A surface that mixes nonpolar side chains with exposed backbone and charged groups poses a double problem for a binder, which must bury the nonpolar parts while replacing the hydrogen bonds that the polar parts made with water. The site considered here, formed by helices and loops of the FMN-dependent NADPH-azoreductase of Staphylococcus, was of this kind.

The target sequence was: MKKFMALCGSNHRNSQNQKLLLDLKQSLSTNHTFQIYNKIYDFPIFHSNIEYEDYPTIIKNFMNDIEQSDHIVIATPEYIKGVPAALKNALEWLVASAVLYDKPVSFIVNSPHGESCYQSLLKHLKILNPQMQEEGMLLISGKDRLRNEDGTFCSLKTQKEVAEFLTFLEKN

The starting design, an 80-residue minibinder, was: SIEFRARLPNPADQREAKRVFNNAVATLEQAAAVPSDSEDARDLRSAGDLQIKRFGELLTANGVKDMSNLEALRARRRQV

The two are predicted to dock like this:
């Protein structure tokens, strides 16, 4: 039984990445919990000279939620060739406490292009020293993002990749 | 490589100190593995500085007398 905590890089209720996280939650074994964390847009901007004891309560709660999780899952679009500002800011708050050290982290970049965001996110996460594996890293872009009316992906490649991503989450 | 040896009386702080120590070692070794004048090295040193500071705070808050782990992190930071 695993406790998954998911972060979404976009703030829209109807975003493609929010829907992707809901799809993952729905498909995951009911023996696991999958919490979609929705407060990163409420975070103040990180300042490196803030004292750890003065960290805002929302940040302390965020760090505690991560510490209690078994696996972090990130779904994000690409904004201006990069990681969305709110998501980047959330990661900056995690540097001192090391709550991601040796913690399983997986991500999907789901965006019309997304290649720059994918590479930047990989670099940002590596600084935090999590456990990451290639099977837990996915880019969905272009026509591969298209969905049928029933909500399934049109692309058989995307269907297979998402299924493999889910299988990886179940095992880890 | 240096091993975590500090002993903190609070068990939760002991676990946190070990995690923060090991993370700082990993961060500094990443910094050593890239060109020293690179943007990546500067970012890694900045992250390491925050982690070393947090580690020192945990030792001080717990009255730790043996500062050898903190001294080792600081020595490695100066090399990197």
């Amino acid at each position: 039984m695993k406790k998954f905590m998911a972060l979404c890089g976009s703030n829209h209720r109807n975003s493609q990445n929010q829907k992707l996280l809901l799809d993952l939650k729905q498909s995951l074994s009911t023996n696991h919990t999958f919490q979609i964390y929705n407060k990163i847009y409420d975070f103040p901007i990180f300042h490196s000279n803030i004292e750890y004891e003065d960290y805002p309560t929302i940040i302390k709660n965020f760090m505690n939620d991560i510490e209690q999780s078994d696996h972090i899952v990130i779904a994000t679009p690409e904004y201006i060739k990069g990681v969305p500002a709110a998501l980047k800011n959330a990661l900056e708050w995690l540097v001192a406490s090391a709550v991601l050290y040796d913690k399983p982290v997986s991500f999907i970049v789901n965006s019309p292009h997304g290649e720059s965001c994918y590479q930047s996110l990989l670099k940002h996460l590596k600084i935090l020293n999590p456990q990451m594996q290639e099977e837990g890293m996915l880019l969905i872009s272009g026509k591969d993002r298209l969905r049928n009316e029933d909500g399934t992906f049109c692309s058989l490649k995307t269907q297979k990749e998402v299924a493999e991503f889910l299988t990886f989450l179940e095992k880890n | 490589s240096i091993e975590f040896r500090a002993r903190l009386p609070n068990p939760a702080d002991q676990r946190e100190a070990k995690r923060v120590f090991n993370n700082a070692v990993a961060t500094l070794e990443q910094a050593a593995a890239v060109p020293s004048d690179s943007e990546d090295a500067r970012d890694l040193r900045s992250a390491g500085d925050l982690q070393i500071k947090r580690f020192g705070e945990l030792l001080t808050a717990n009255g730790v007398k043996d500062m050898s782990n903190l001294e080792a992190l600081r020595a490695r930071r100066r090399q990197v």

All structures and outcomes described here were computed from a structural model and, though plausible, have not been verified by measurement.

Benchmarked against the starting design, the Thr27Asp variant ranked far lower for predicted binding. Thr27, on the binder's first helix, had hydrogen-bonded to target Asn129, whereas the variant could not be placed reliably on the target. The cost of desolvating a carboxylate was one possible cause. The starting sequence remained the working design.

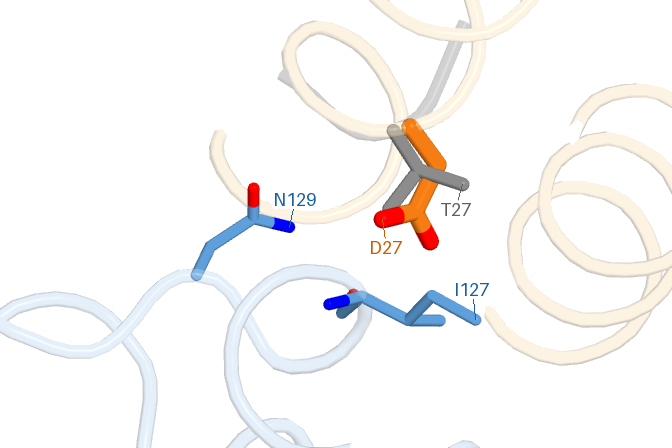
Thr27Asp laid onto the earlier pose, with the old side chain gray, the new one orange, and target Ile127 and Asn129 blue. Only one of the repeated predictions is pictured each time, with dashes for its possible hydrogen bonds; the discussion ignores those that don't recur across predictions.

With Glu16Gln and Asn22Gly, both in the first helix, the binder was predicted to bind more tightly. Glu16 had grazed target Tyr52, and the neutral glutamine grazed Ser97 as well, while glycine gave up most of the packing of Asn22 against target Tyr101. Binder Asn23 gained a hydrogen bond to the backbone of target Ile127, and Thr27 lost its bond to Asn129. Neither substitution could be credited alone, and both were carried forward.

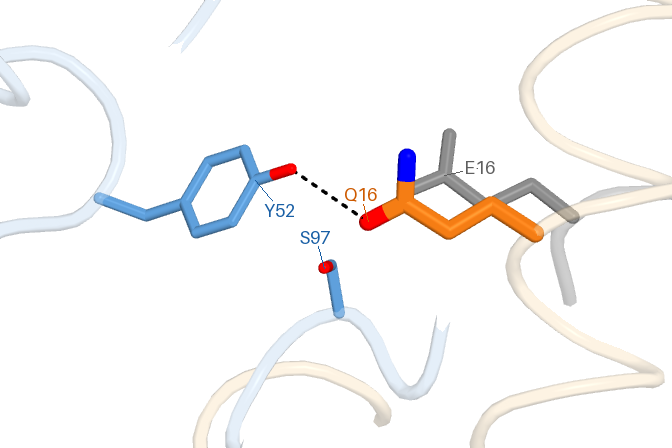
Glu16Gln beside target Tyr52 and Ser97.

For Ala47Gln, in the second helix, the model expected binding to fall. Glutamine packed against target Val95 and Ile127, which alanine had only brushed, but binder Leu50 lost contact with target Ala96. The larger, polar side chain may have crowded this nonpolar patch, and alanine was retained.

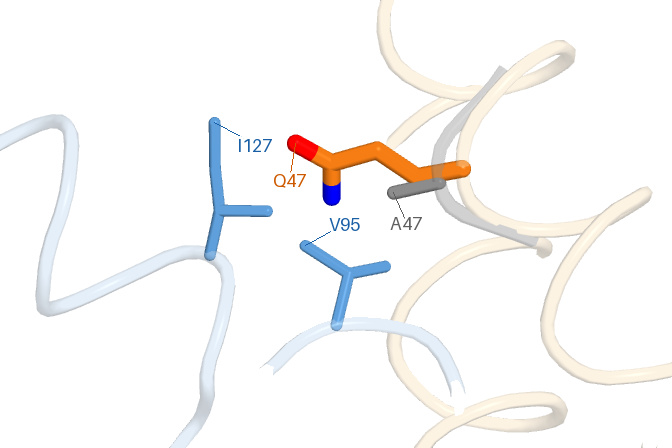
Ala47Gln with target Val95 and Ile127.

When the binder was modified through Asn23Met and Ala47Ile, its predicted affinity fell sharply. Methionine kept the packing on target Ala98 and Tyr101 and reached Leu128 and Asn129, but forfeited the hydrogen bond to the Ile127 backbone. Ile47 lay against target Val95, while binder Leu50 lost Val95 and Ala96, and binder Gln30 lost its bond to the backbone of target Lys126. The added bulk apparently displaced useful contacts, and the pair was discarded.

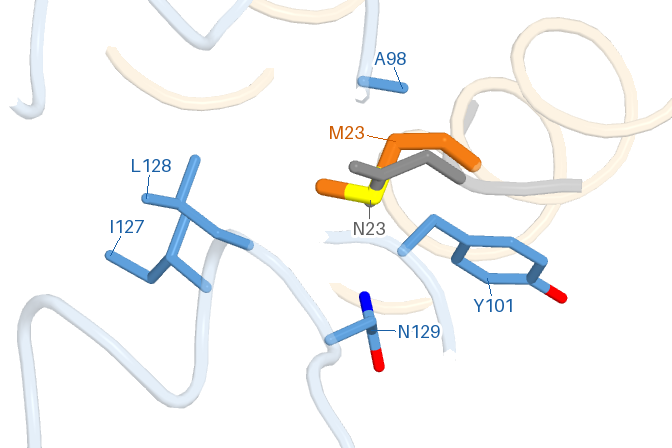
Asn23Met among target Ala98, Tyr101, Ile127, Leu128 and Asn129.

The Glu57Asp variant was predicted to bind about as well as the working design. Shortening this second-helix side chain still left a negative charge near target Glu51, so any repulsion presumably persisted. Elsewhere, hydrogen bonds to target Asn129 were gained as contacts with Ser97 and Val99 were lost. Glutamate was kept.

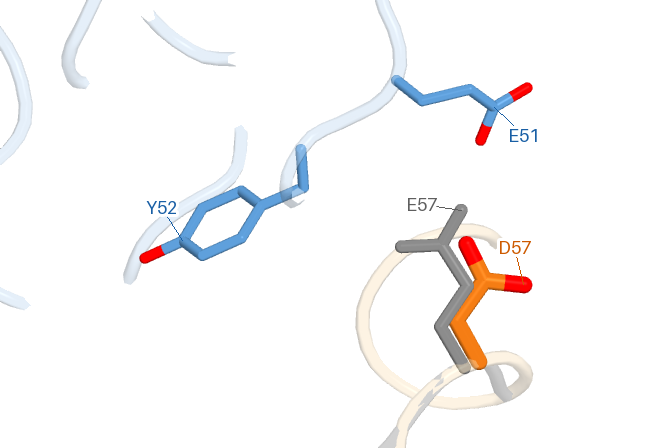
Glu57Asp near target Glu51 and Tyr52.

Introduced into the working design, Arg15Met and Arg19Phe produced a loss in modelled binding. Position 15 made no persistent contact with either side chain. Arg19, a turn further along the first helix, had formed a salt bridge with target Glu67, hydrogen-bonded to the backbone of Ser97 and Ala98, and packed against Ala98, Val99 and Tyr101. Phenylalanine, lacking both charge and side-chain donors, kept only the Tyr101 contact. It was the likelier cause, although not tested alone, and neither substitution was adopted.

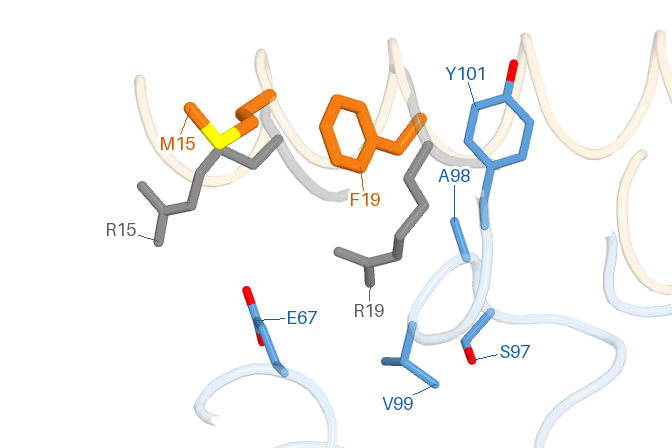
Arg19Phe and Arg15Met with target Glu67, Ser97, Ala98, Val99 and Tyr101.

Compared with the working design, the variant carrying Asn23Leu and Arg54Phe ranked lower for predicted binding. Leucine exchanged the hydrogen bond to target Ile127 for packing on Leu128. On the second helix, phenylalanine kept arginine's contacts with target Tyr52 and Ala96 and added Tyr55 and Ser97, but binder Arg19 lost its bonds to the target backbone. Broader packing and new hydrogen bonds elsewhere seemingly failed to compensate, and the pair was set aside.

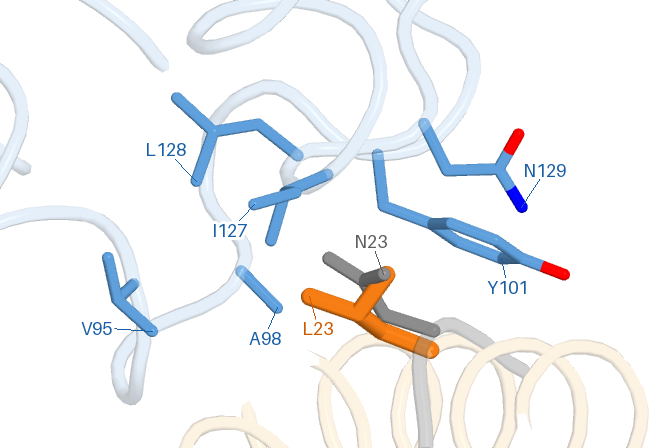
Asn23Leu amid target Val95, Ala98, Tyr101, Ile127, Leu128 and Asn129.

With Gly22Val, the binder appeared in the model to bind far less tightly. Valine packed against target Tyr101, which glycine had scarcely reached, yet the neighbouring binder Asn23 lost its hydrogen bond to target Ile127. A β-branched side chain here may have shifted the helix enough to spoil that bond. Glycine stayed.

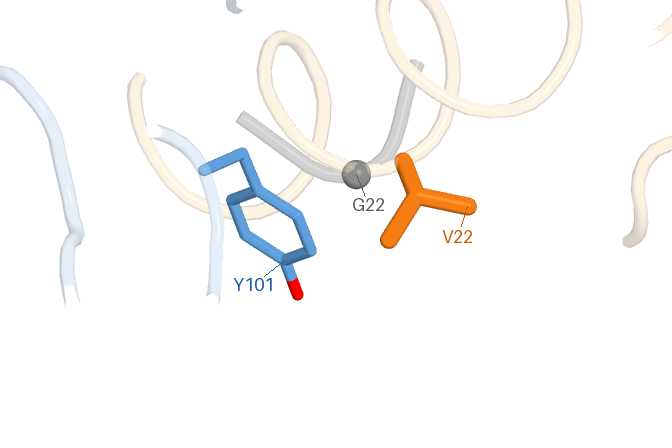
Gly22Val next to target Tyr101.

For Leu44Ala, the model expected binding to rise. Leucine, on the second helix, had rested against target Ile127, whereas alanine made no lasting contact. The contacts did not explain the gain, though a smaller residue might have eased crowding while still favoring a helix. Ala44 entered the working design.

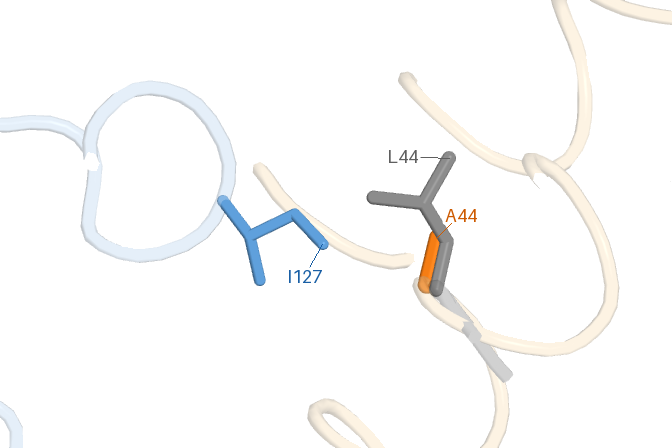
Leu44Ala with target Ile127.

The binder was next modified through Thr27Val, and its computed affinity rose. Both side chains packed against target Ile127, and threonine no longer bonded to Asn129 in the working design. Replacing its hydroxyl with a methyl group probably suited the nonpolar neighbour, a reading consistent with the poor result for aspartate. Valine was carried forward, although binder Ala26 lost contact with target Asn129.

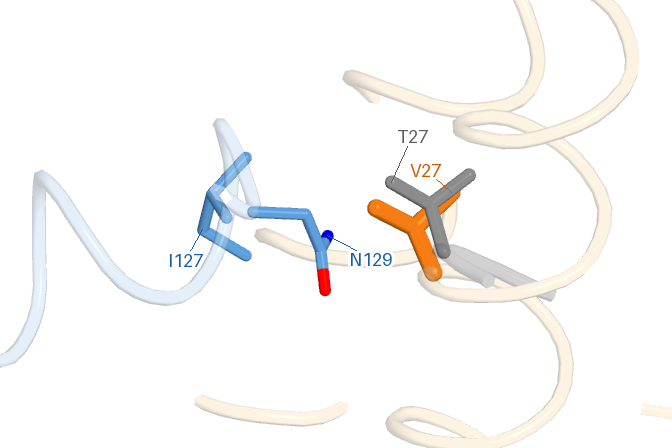
Thr27Val beside target Ile127 and Asn129.

The Arg15Glu variant was predicted to bind about equally well. In the current working design, Arg15 formed a salt bridge with target Glu67, while glutamate found no stable partner. That bridge thus appeared dispensable, perhaps because binder Arg19 also paired with Glu67. The substitution was not taken up.

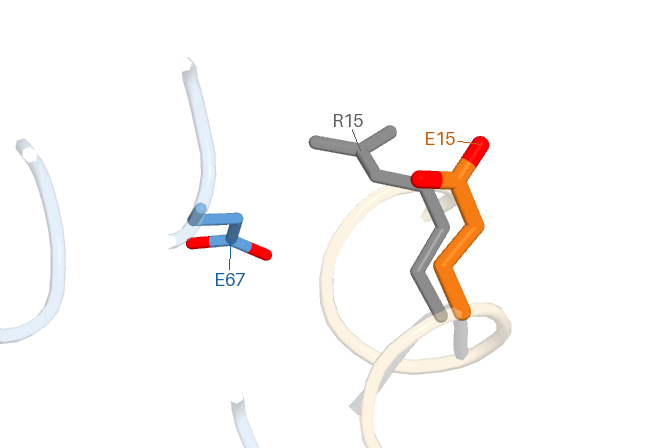
Arg15Glu with target Glu67.

Introduced together, Asn10Asp and Gly22Asn produced no net change in predicted binding. Position 10, in a binder loop, engaged the target with neither residue, while Asn22 restored packing on target Tyr101. Glycine therefore seemed inessential, and the penalty for valine more plausibly reflected its branched, nonpolar character than the mere presence of a side chain. The working design was left unchanged.

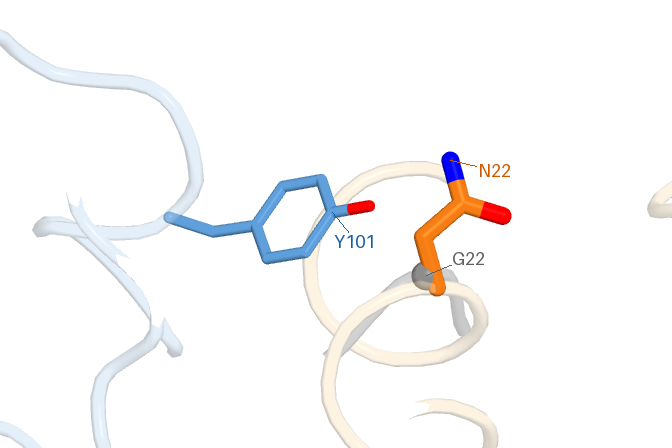
Gly22Asn next to target Tyr101.

Set against the working design, the variant combining Ala44Gly and Arg54Lys ranked far lower for predicted binding. Glycine, like alanine in this model, only skimmed target Ile127, and lysine preserved the packing on Tyr52 and Ala96. The visible losses lay at binder Arg19, which gave up its bonds to the backbone of target Ser97 and Ala98 and its contact with Val99. Both substitutions were rejected.

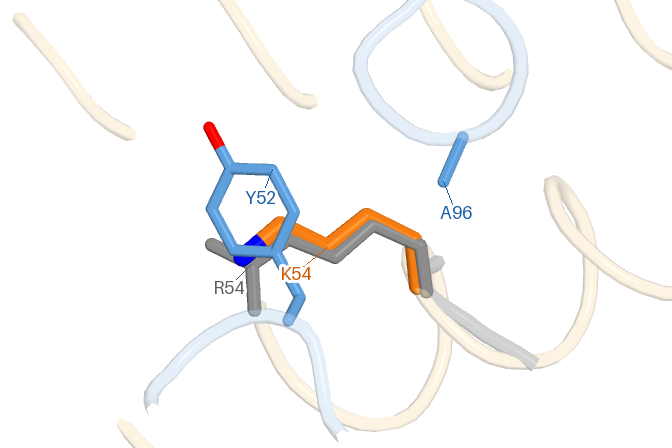
Arg54Lys with target Tyr52 and Ala96.

With Ala44Gly alone, the binder was expected to bind less tightly. The marginal contact with target Ile127 persisted, but binder Gln30 lost its bond to the backbone of target Lys126. Glycine may have loosened the second helix, and alanine was kept. Because this loss was smaller than that of the preceding pair, Arg54Lys had probably imposed a cost of its own.

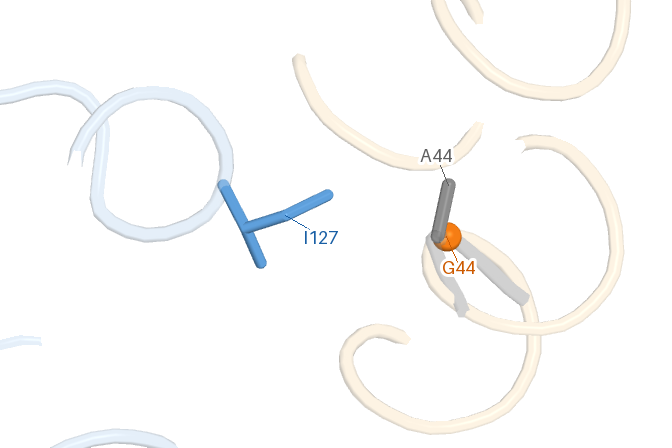
Ala44Gly near target Ile127.

For Asn23Leu alone, the model expected binding to fall. Leucine again packed against target Ala98, Tyr101 and Leu128 but could not hydrogen-bond to the Ile127 backbone, and binder Leu50 lost contact with target Phe46, Ser48 and Val95. Together with the earlier methionine and leucine variants, this suggested that the position called for a compact amide able both to pack and to hydrogen-bond. Asparagine was retained.

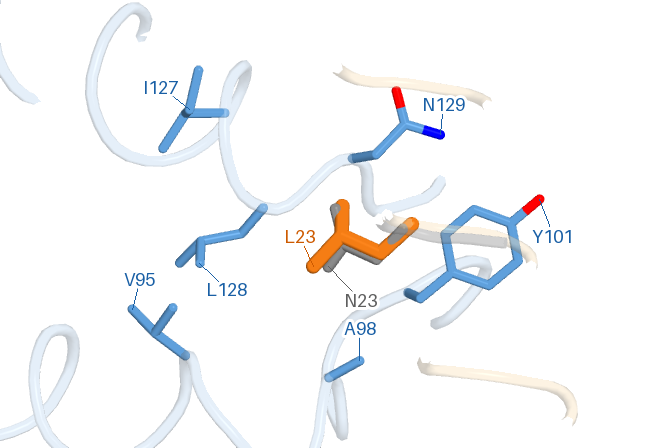
Asn23Leu with target Val95, Ala98, Tyr101, Ile127, Leu128 and Asn129.

The best design overall carried Glu16Gln, Asn22Gly, Thr27Val and Leu44Ala. It ranked far above the starting design for predicted binding, and its interface was modelled with confidence.

Its sequence was: SIEFRARLPNPADQRQAKRVFGNAVAVLEQAAAVPSDSEDARDARSAGDLQIKRFGELLTANGVKDMSNLEALRARRRQV

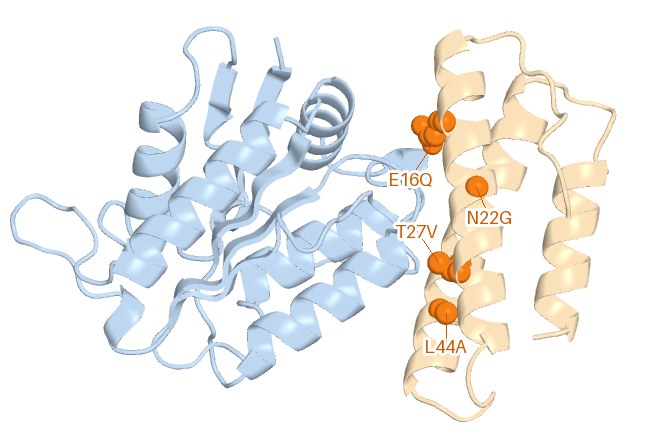
The final complex, with the target pale blue, the binder pale orange, and the side chains that differ from the start as orange spheres.

Overall, the predictions favored a binder whose first helix offered hydrogen bonds to the target's backbone: Arg19 to Ser97 and Ala98, alongside its salt bridge to Glu67, Asn23 to Ile127, and Gln30 to Lys126. On the second helix, Leu50 and Gln51 engaged target Val95, Lys53 paired with target Glu51, and Arg54 lay against target Tyr52 and Ala96, although binder positions 30, 50, 51 and 53 were never varied. Around target Ile127, the model preferred modest nonpolar side chains, namely valine at binder position 27 and alanine at 44 and 47. Gln16 was favored in combination with Gly22, while positions 15 and 57 tolerated the single substitutions tried.

The predictions argued against aspartate at binder position 27, valine at 22, glycine at 44 and larger residues at 47, and against nonpolar replacements for Asn23. From paired substitutions, they also pointed away from phenylalanine at 19 and lysine at 54. Added packing was generally disfavored when it came at the expense of the existing hydrogen bonds to the target's backbone.